# Tuning a nanobody against a KTSC domain protein

The target, a KTSC domain-containing protein from an unclassified Leifsonia: MNHEQYVQKMSEIGYSREDAEDLIWLSKDSSDLVLRTFNFVPTAEGLYEIWISGDRDDFFRVSGPNGEEFLGTLSDAYEYVFERKRKWREKQARAQQQPE

The starting nanobody: QVQLVESGGGPVEAGGSLRLSCAASGRTFRTENMAWFRQAPGKEREFLSVLNLEFGFTSIADSVKGRFTMSRDPAKITVYLQMNGLKPEDTAVYYCAASTKPFNRDLRPRSIYDDWGQGTQVTVSS

Predicted starting complex, target first:
């Protein structure tokens, strides 16, 4: 998944281009992190970690599909964000259906 | 689209505590964030706290940090505001709000919130 494919798929689940792009920060290194954003942090091997935080500078790495900390290509990182948002929205839609 | 119902307000003595609740219902599947605001008489509506429903991250305004804590019920779309050490200047109508925006760099402006509750009155006597 490249940047434009990510934006297109995010629009299919209700995110504008601006909102989809604002979710991601392409960090220069591990000291270049932005709050409330999926920070794609390059490693020496040319793979990416994903770091996130809320309002504080206590960043943590997101978990990959095997339960270990995420590590993947740039394409894998874009796909991670999309799949996370898609799954969360499906879960929310199911919960709305259940209570009443 | 989204109905928000606040509860838990009322009179309280200075130094006391209250816990506000806000329950969301209706078309909640796109709700990303829930927040607390307050409006004192003659003042503008003030941001207090926001919680992102996906991650559970919270942000608290500096003016109430250390006294107010926001949390949620993990089983349903309900958020709480625990208010401790209340002062007469905390007297206001407290509003719950909801937004469909993803958590972005600034969730403080009231303009990003699409849905609002009717508010609950908190009155702190000296």
């Amino acid at each position: 998944m490249n940047h434009e494919q990510y934006v297109q798929k995010m629009s299919e689940i209700g995110y504008s281009r601006e909102d989809a792009e604002d979710l991601i920060w392409l960090s220069k290194d591990s000291s270049d992190l932005v709050l409330r954003t999926f920070n794609f942090v390059p490693t020496a091997e040319g793979l990416y970690e994903i770091w996130i935080s809320g309002d504080r500078d206590d960043f943590f790495r997101v978990s990959g599909p095997n339960g270990e900390e995420f590590l993947g290509t740039l394409s894998d990182a874009y796909e991670y964000v999309f799949e996370r948002k898609r799954k969360w929205r499906e879960k929310q839609a199911r919960a709305q259906q259940q209570p009443e | 689209q989204v109905q928000l119902v606040e509860s838990g307000g009322g009179p309280v003595e200075a130094g006391g505590s209250l816990r506000l609740s806000c329950a969301a219902s209706g078309r909640t599947f796109r709700t990303e964030n829930m927040a607390w605001f307050r409006q004192a008489p003659g003042k503008e509506r003030e941001f207090l706290s926001v919680l992102n429903l996906e991650f559970g991250f919270t942000s608290i305004a500096d003016s109430v940090k250390g006294r107010f804590t926001m949390s949620r019920d993990p089983a349903k779309i309900t958020v709480y505001l625990q208010m401790n050490g209340l002062k007469p200047e905390d007297t206001a109508v407290y509003y719950c709000a909801a937004s469909t925006k993803p958590f972005n760099r600034d969730l403080r402006p009231r303009s990003i919130y699409d849905d609002w509750g009717q508010g609950t009155q908190v009155t702190v006597s000296s």

The site spans a target helix carrying Asp19, Asp22 and Leu23, a helical stretch from Arg84 to Gln96, and a patch around Arg36, Phe38, Ile52 and Phe60. All structures and binding effects here come from computation, not experiment.

Numbering is sequential along each chain, without an antibody scheme. Each round mutates the running best, initially the starting nanobody, and mutations are kept only where stated.

## Round 1: E32V/L53Y/F57L

Problem: What happens when CDR1 loses an acid and CDR2 changes at two hydrophobic positions?

Solution: E32V/L53Y/F57L is predicted to be strongly deleterious, and no reliable pose emerges. Glu32 had formed salt bridges with target Lys85 and Arg89, which valine cannot do. Leu53 lay against target Trp88 and Phe57 against the Ile52 patch, so the blame could fall anywhere.

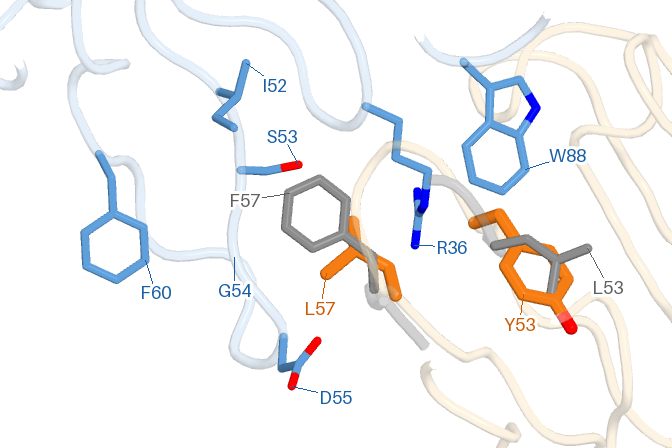
F57L and L53Y near target Ile52, Phe60 and Trp88, with old side chains gray, new ones orange and target residues blue. Dashes in these pictures mark polar contacts in a single prediction; a bond that most other predictions lack is treated as absent in the text.

## Round 2: L53E

Problem: How does an acid fare at CDR2 position 53?

Solution: L53E is predicted to be strongly deleterious, leaving the binder without a dependable placement. Leucine rested on target Trp88, and a charge probably suits that aromatic surface poorly.

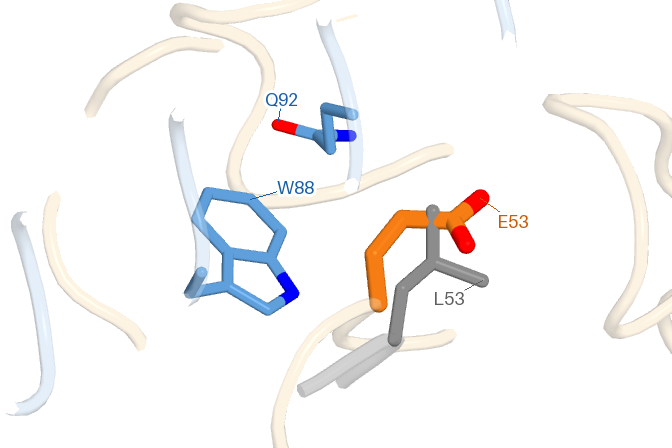
L53E beside target Trp88 and Gln92.

## Round 3: T100D

Problem: What does aspartate do in CDR3, near target Arg89?

Solution: The prediction for T100D is deleterious. Like threonine, aspartate only grazes Arg89, and no salt bridge forms. Binder Glu32 and Ser59 lose packing on target Trp88 and Asp55, but the contacts offer no clear cause.

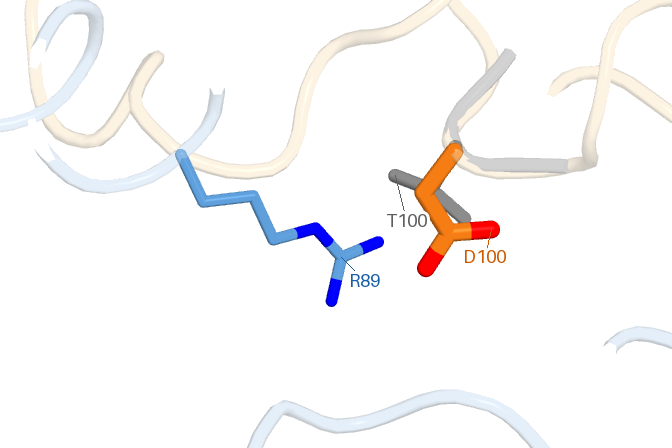
T100D near target Arg89.

## Round 4: F57V

Problem: What if CDR2's Phe57 shrinks to valine?

Solution: F57V is predicted to be deleterious. The ring covered target Ile52, Ser53, Gly54 and Phe60, whereas valine reaches only Gly54 and Asp55. Binder Thr58 gains a backbone hydrogen bond to Asp55 as Ser59 lets go of it. The lost hydrophobic coverage is the likely cost.

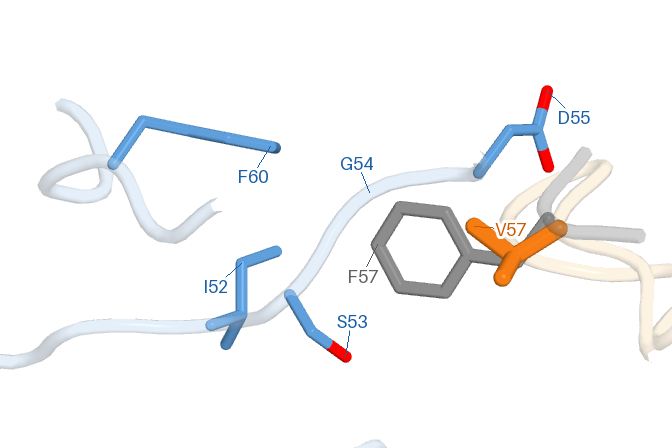
F57V with target Ile52, Gly54, Asp55 and Phe60.

## Round 5: T28N/P102M/N104E

Problem: How does a CDR1 amide combine with methionine and glutamate in CDR3?

Solution: T28N/P102M/N104E comes out as strongly deleterious in the prediction. Asn28 adds hydrogen bonds to target Gln92 and Gln96, and Glu104 a backbone bond to Arg36. However, Pro102 touched target Tyr15, Asp19 and Leu23, and methionine keeps only Leu23. Binder Glu32 also loses packing, so the new bonds may not cover the losses.

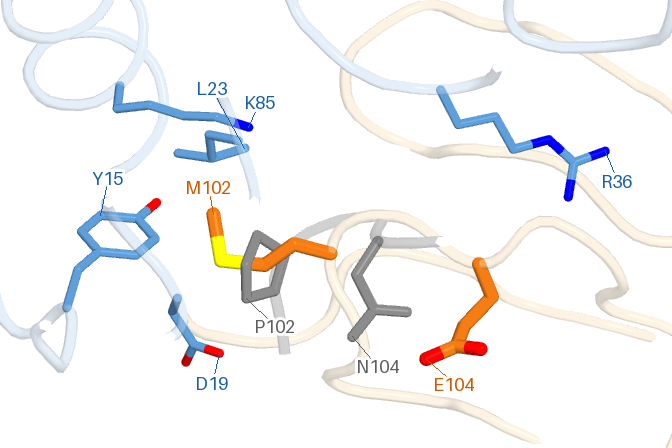
P102M and N104E near target Tyr15, Asp19, Leu23 and Arg36.

## Round 6: F55V

Problem: What if CDR2's Phe55 becomes valine?

Solution: F55V is expected to be deleterious. Phenylalanine nestled against target Phe38, Ile52 and Arg84, while valine merely brushes Arg84. Binder Phe57 also trades target Phe60 for Arg36, suggesting that the two rings work together.

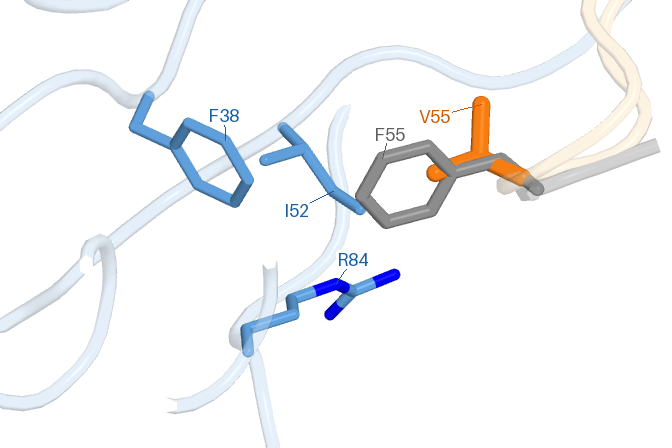
F55V with target Phe38, Ile52 and Arg84.

## Round 7: L53I

Problem: How does leucine's isomer behave at position 53?

Solution: L53I is predicted to be strongly deleterious, with no trustworthy pose. Isoleucine is just as greasy but branches closer to the backbone. Shape therefore seems to matter here, either against target Trp88 or within CDR2 itself.

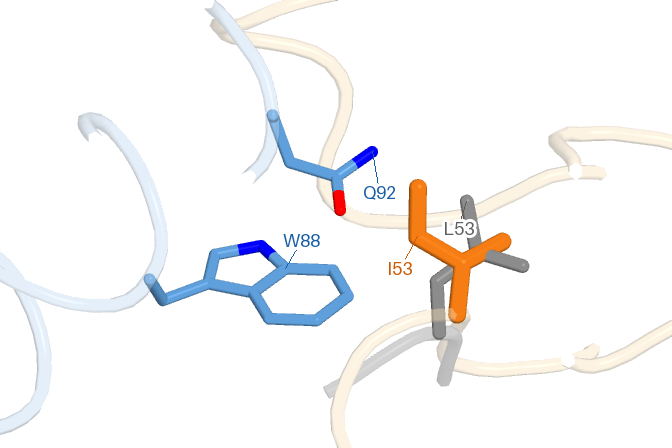
L53I beside target Trp88 and Gln92.

## Round 8: R105L

Problem: What follows from swapping CDR3's Arg105 for leucine?

Solution: The model rates R105L strongly deleterious and cannot settle on a pose. Arginine lay against target Val34 and made a backbone hydrogen bond to Arg36. Leucine could in principle do both, which hints that arginine's length or charge matters.

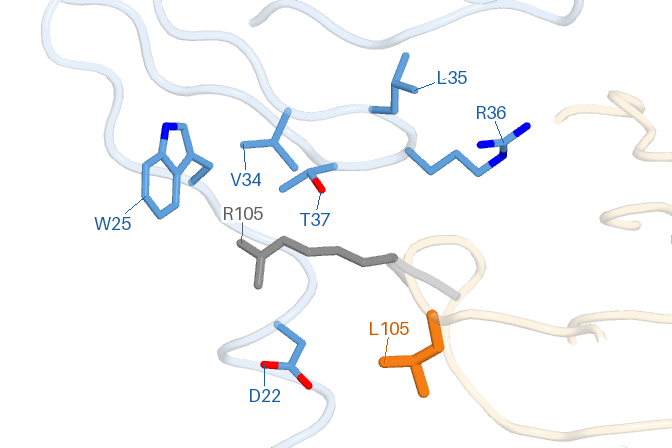
R105L near target Asp22, Val34 and Arg36.

## Round 9: T28Y/L53A/F57W

Problem: What do larger aromatics at 28 and 57 do alongside alanine at 53?

Solution: T28Y/L53A/F57W is predicted to be strongly deleterious, and its placement is uncertain. Alanine offers target Trp88 little surface, and tryptophan may crowd the Ile52 patch, but neither effect is isolated.

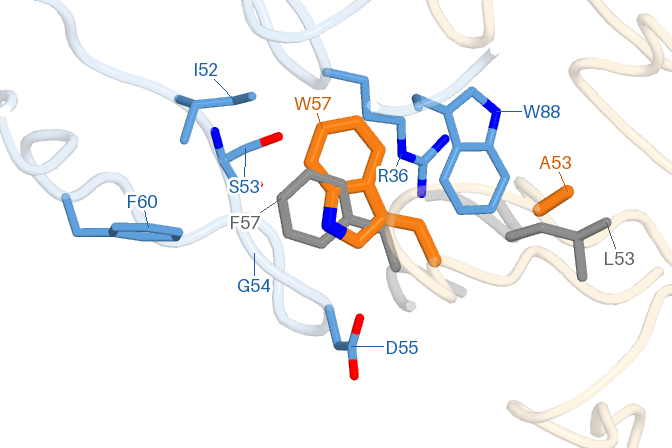
F57W and L53A near target Ile52, Phe60 and Trp88.

## Round 10: R27L/T31A/P102S

Problem: How do two nonpolar CDR1 substitutions fare with serine at 102?

Solution: The computed effect of R27L/T31A/P102S is deleterious. Leu27 hardly reaches target Gln96, while Ala31 gains a backbone hydrogen bond to Gln92. Serine gives up proline's packing on target Tyr15, Asp19 and Leu23, a plausible source of the decline.

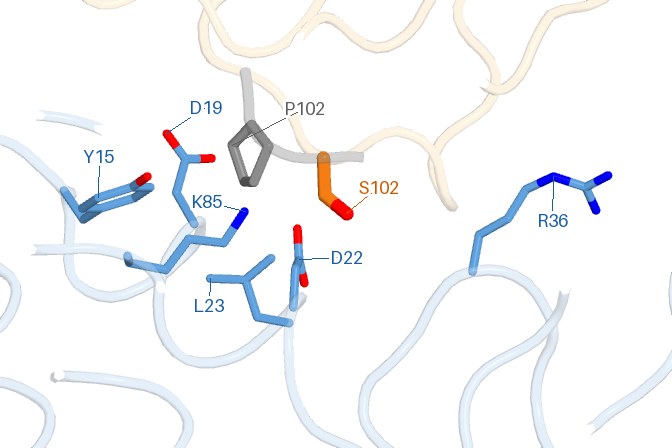
P102S near target Tyr15, Asp19 and Leu23.

## Round 11: G26H/T100W/P102W

Problem: What happens when rings arrive at 26 in CDR1 and at 100 and 102 in CDR3?

Solution: G26H/T100W/P102W is predicted to be deleterious. Trp100 now leans on target Arg89, and Trp102 trades Tyr15 and Asp19 for Asp22 and Lys85. In CDR1, the backbone bond to target Gln96 passes from position 26 to Arg27, and Phe29 leaves target Gln92 and Ala93. The added bulk may shift the binder's seating.

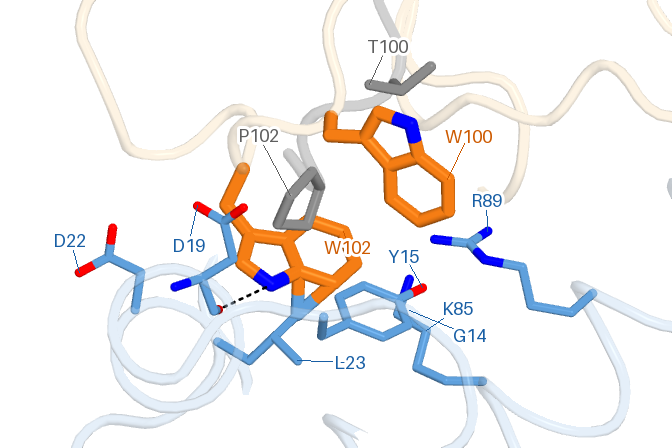
P102W and T100W with target Asp22, Leu23, Lys85 and Arg89.

## Round 12: E54I

Problem: What if CDR2's Glu54 turns hydrophobic?

Solution: For E54I the prediction is strongly deleterious, with no credible pose. Glutamate paired with target Arg84 and Lys85 while resting on Trp88. Isoleucine cannot balance those positive charges, so the salt bridges look like an anchor.

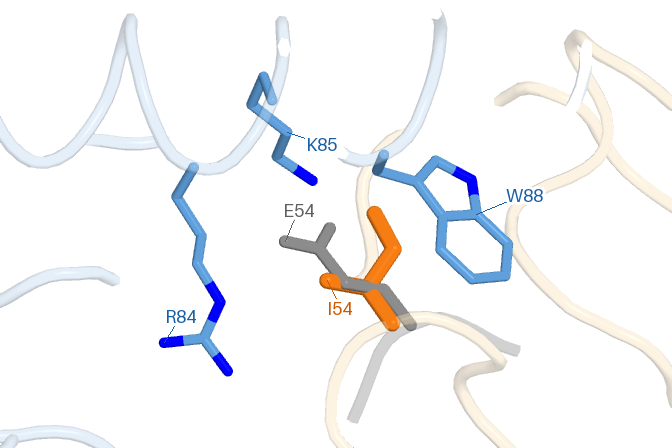
E54I facing target Arg84, Lys85 and Trp88.

## Round 13: T28Q/R105W/D106Q

Problem: How does tryptophan at 105 fare with glutamines at 28 and 106?

Solution: T28Q/R105W/D106Q is predicted to be strongly deleterious and yields no firm placement. Thr28 and Asp106 made only glancing contact with the target. Losing Arg105, beside target Val34 and Arg36, is the natural suspect given round 8.

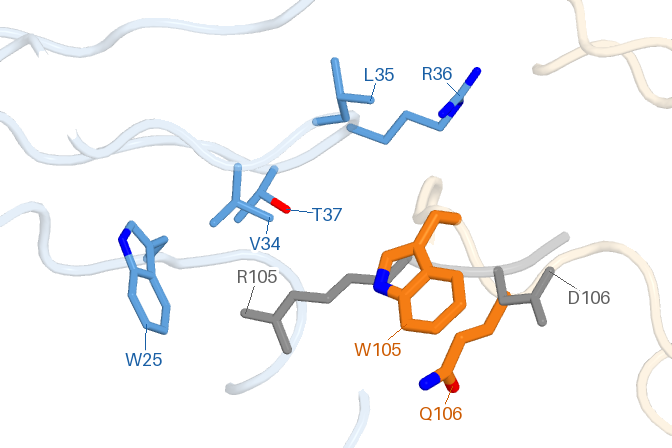
R105W and D106Q near target Trp25, Val34 and Arg36.

## Round 14: P102L

Problem: What does leucine do at CDR3 position 102?

Solution: P102L is predicted to be beneficial and becomes the running best. Leucine keeps proline's contacts with target Tyr15, Asp19 and Leu23. Binder Arg105 gains packing and a salt bridge with target Asp22, though Lys101 loses its bridge to Asp19. Releasing proline's backbone constraint may let the loop settle while leucine preserves the hydrophobic fit.

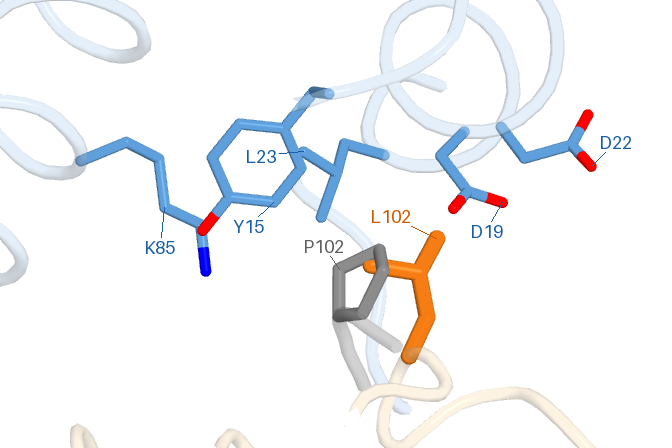
P102L with target Tyr15, Asp19, Asp22 and Leu23.

## Round 15: R27H/F29H/S59E

Problem: With Leu102 in place, how do two CDR1 histidines and a CDR2 glutamate fare?

Solution: The model finds R27H/F29H/S59E beneficial, making it the new running best. His27 has no lasting target contact. His29 retains phenylalanine's packing on target Ala93 and adds a backbone hydrogen bond to Gln92. Glu59 forms a salt bridge with target Arg36, which serine only skimmed, while binder Phe103 loses its backbone bond to that residue. Either new interaction could explain the gain.

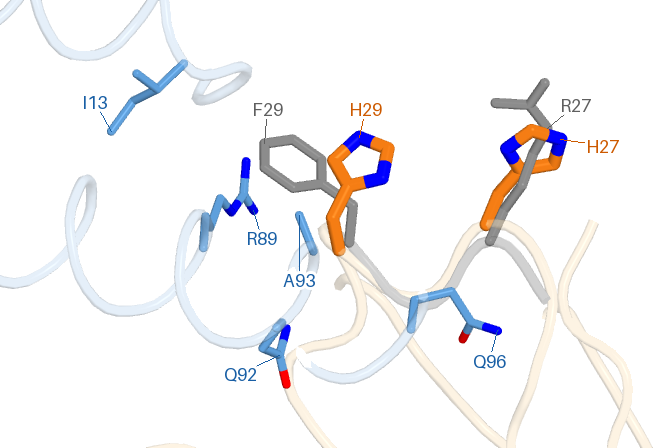
F29H and R27H near target Gln92, Ala93 and Gln96.

## Round 16: R30S/L102M/R105G

Problem: What happens when arginines in CDR1 and CDR3 go and Leu102 becomes methionine?

Solution: R30S/L102M/R105G is predicted to be strongly deleterious, with no dependable pose. Serine removes a like-charge pairing with target Arg89, but glycine erases Arg105's salt bridges, which by now reach both Asp19 and Asp22. That loss probably contributes.

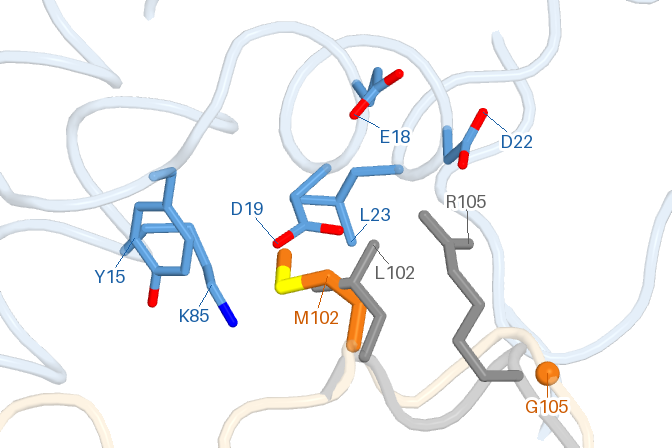
L102M and R105G near target Asp19, Asp22 and Leu23.

## Round 17: T31I/L53F/F55L

Problem: What if CDR2's Leu53 and Phe55 swap identities and CDR1's Thr31 becomes isoleucine?

Solution: Strongly deleterious is the prediction for T31I/L53F/F55L. Ile31 keeps the backbone bond to target Gln92, and Phe53 presses on Trp88, which leucine only brushes in the running best. But Leu55 holds just Ile52, giving up Phe38 and Arg84, and binder Glu32 loses its bonds to target Tyr15 and Lys85. A ring at 53 apparently cannot stand in for one at 55.

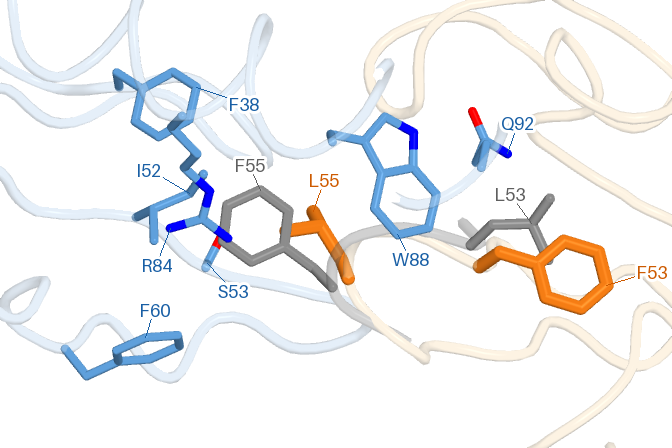
F55L and L53F with target Phe38, Ile52, Arg84 and Trp88.

## Round 18: R30I/F57L/L102S

Problem: How does isoleucine at 30 combine with smaller residues at 57 and 102?

Solution: R30I/F57L/L102S is predicted to be strongly deleterious. Ile30 removes the like charge beside target Arg89 and adds contact with Gly14 and Tyr15. Yet Leu57 loses target Ile52 and Phe60, and Ser102 only grazes the Leu23 helix. These losses echo rounds 4 and 10 and may mask any benefit at 30.

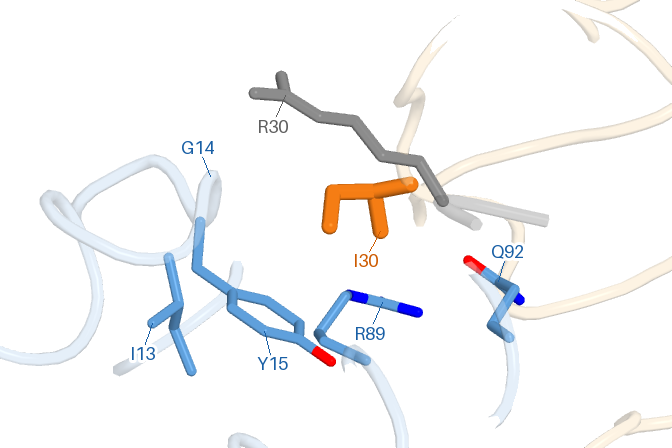
R30I with target Gly14, Tyr15 and Arg89.

## Round 19: R30Q/L102W/N104F

Problem: What does glutamine at 30 do alongside two new CDR3 aromatics?

Solution: The expected effect of R30Q/L102W/N104F is strongly deleterious. Gln30 gains a backbone hydrogen bond with target Arg89. Trp102 bonds to the backbone of target Arg36 but leaves Tyr15 and Asp19. Phe104 packs on target Asp22, Val34 and Thr37 at the cost of asparagine's hydrogen bonds to Asp22, Arg36 and Thr37. The new packing seems a poor exchange.

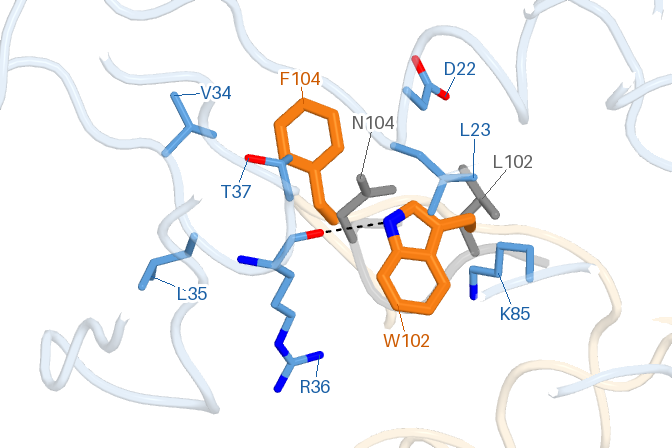
L102W and N104F with target Asp22, Leu23, Arg36 and Thr37.

## The final design: R27H/F29H/S59E/P102L

The overall best comes from round 15: QVQLVESGGGPVEAGGSLRLSCAASGHTHRTENMAWFRQAPGKEREFLSVLNLEFGFTEIADSVKGRFTMSRDPAKITVYLQMNGLKPEDTAVYYCAASTKLFNRDLRPRSIYDDWGQGTQVTVSS

It is predicted to be a large improvement on the start, although confidence in its modelled interface is only moderate.

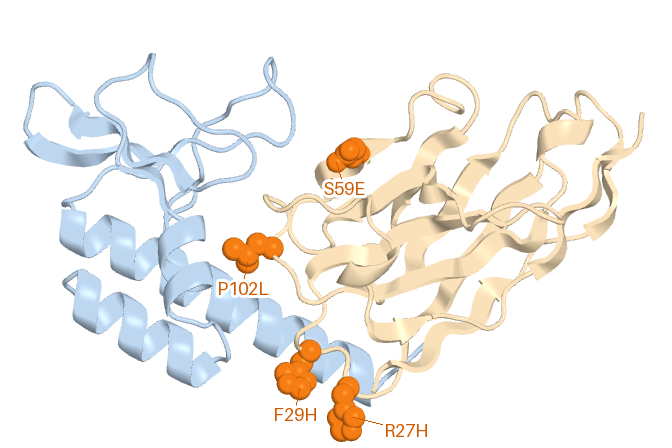
The final complex, with the target pale blue, the binder pale orange and side chains that differ from the start as orange spheres.

## What this target wants

The predictions favor matched charges: binder Glu54 against target Arg84 and Lys85, and Arg105 against Asp19 and Asp22. Glu32 facing target Lys85 and Arg89, and Glu59 facing Arg36, fit the same pattern, though neither is tested alone.

They also favor well-fitted hydrophobic side chains: Phe55 and Phe57 over the target's Phe38, Ile52 and Phe60 patch, and Leu102 against its Tyr15, Asp19 and Leu23. Leucine remains preferred at binder position 53 despite its light final contact with target Trp88. Around these, the best model has CDR1 hydrogen bonding to target Gln92 and Gln96, and polar Asn104 bonding to target Asp22, Arg36 and Thr37.

The predictions argue against shrinking Phe55 or Phe57, replacing Leu53, removing the charge at 54 or 105, and placing aspartate at 100. Serine, methionine and tryptophan at 102 appear only in losing combinations, so they warrant caution.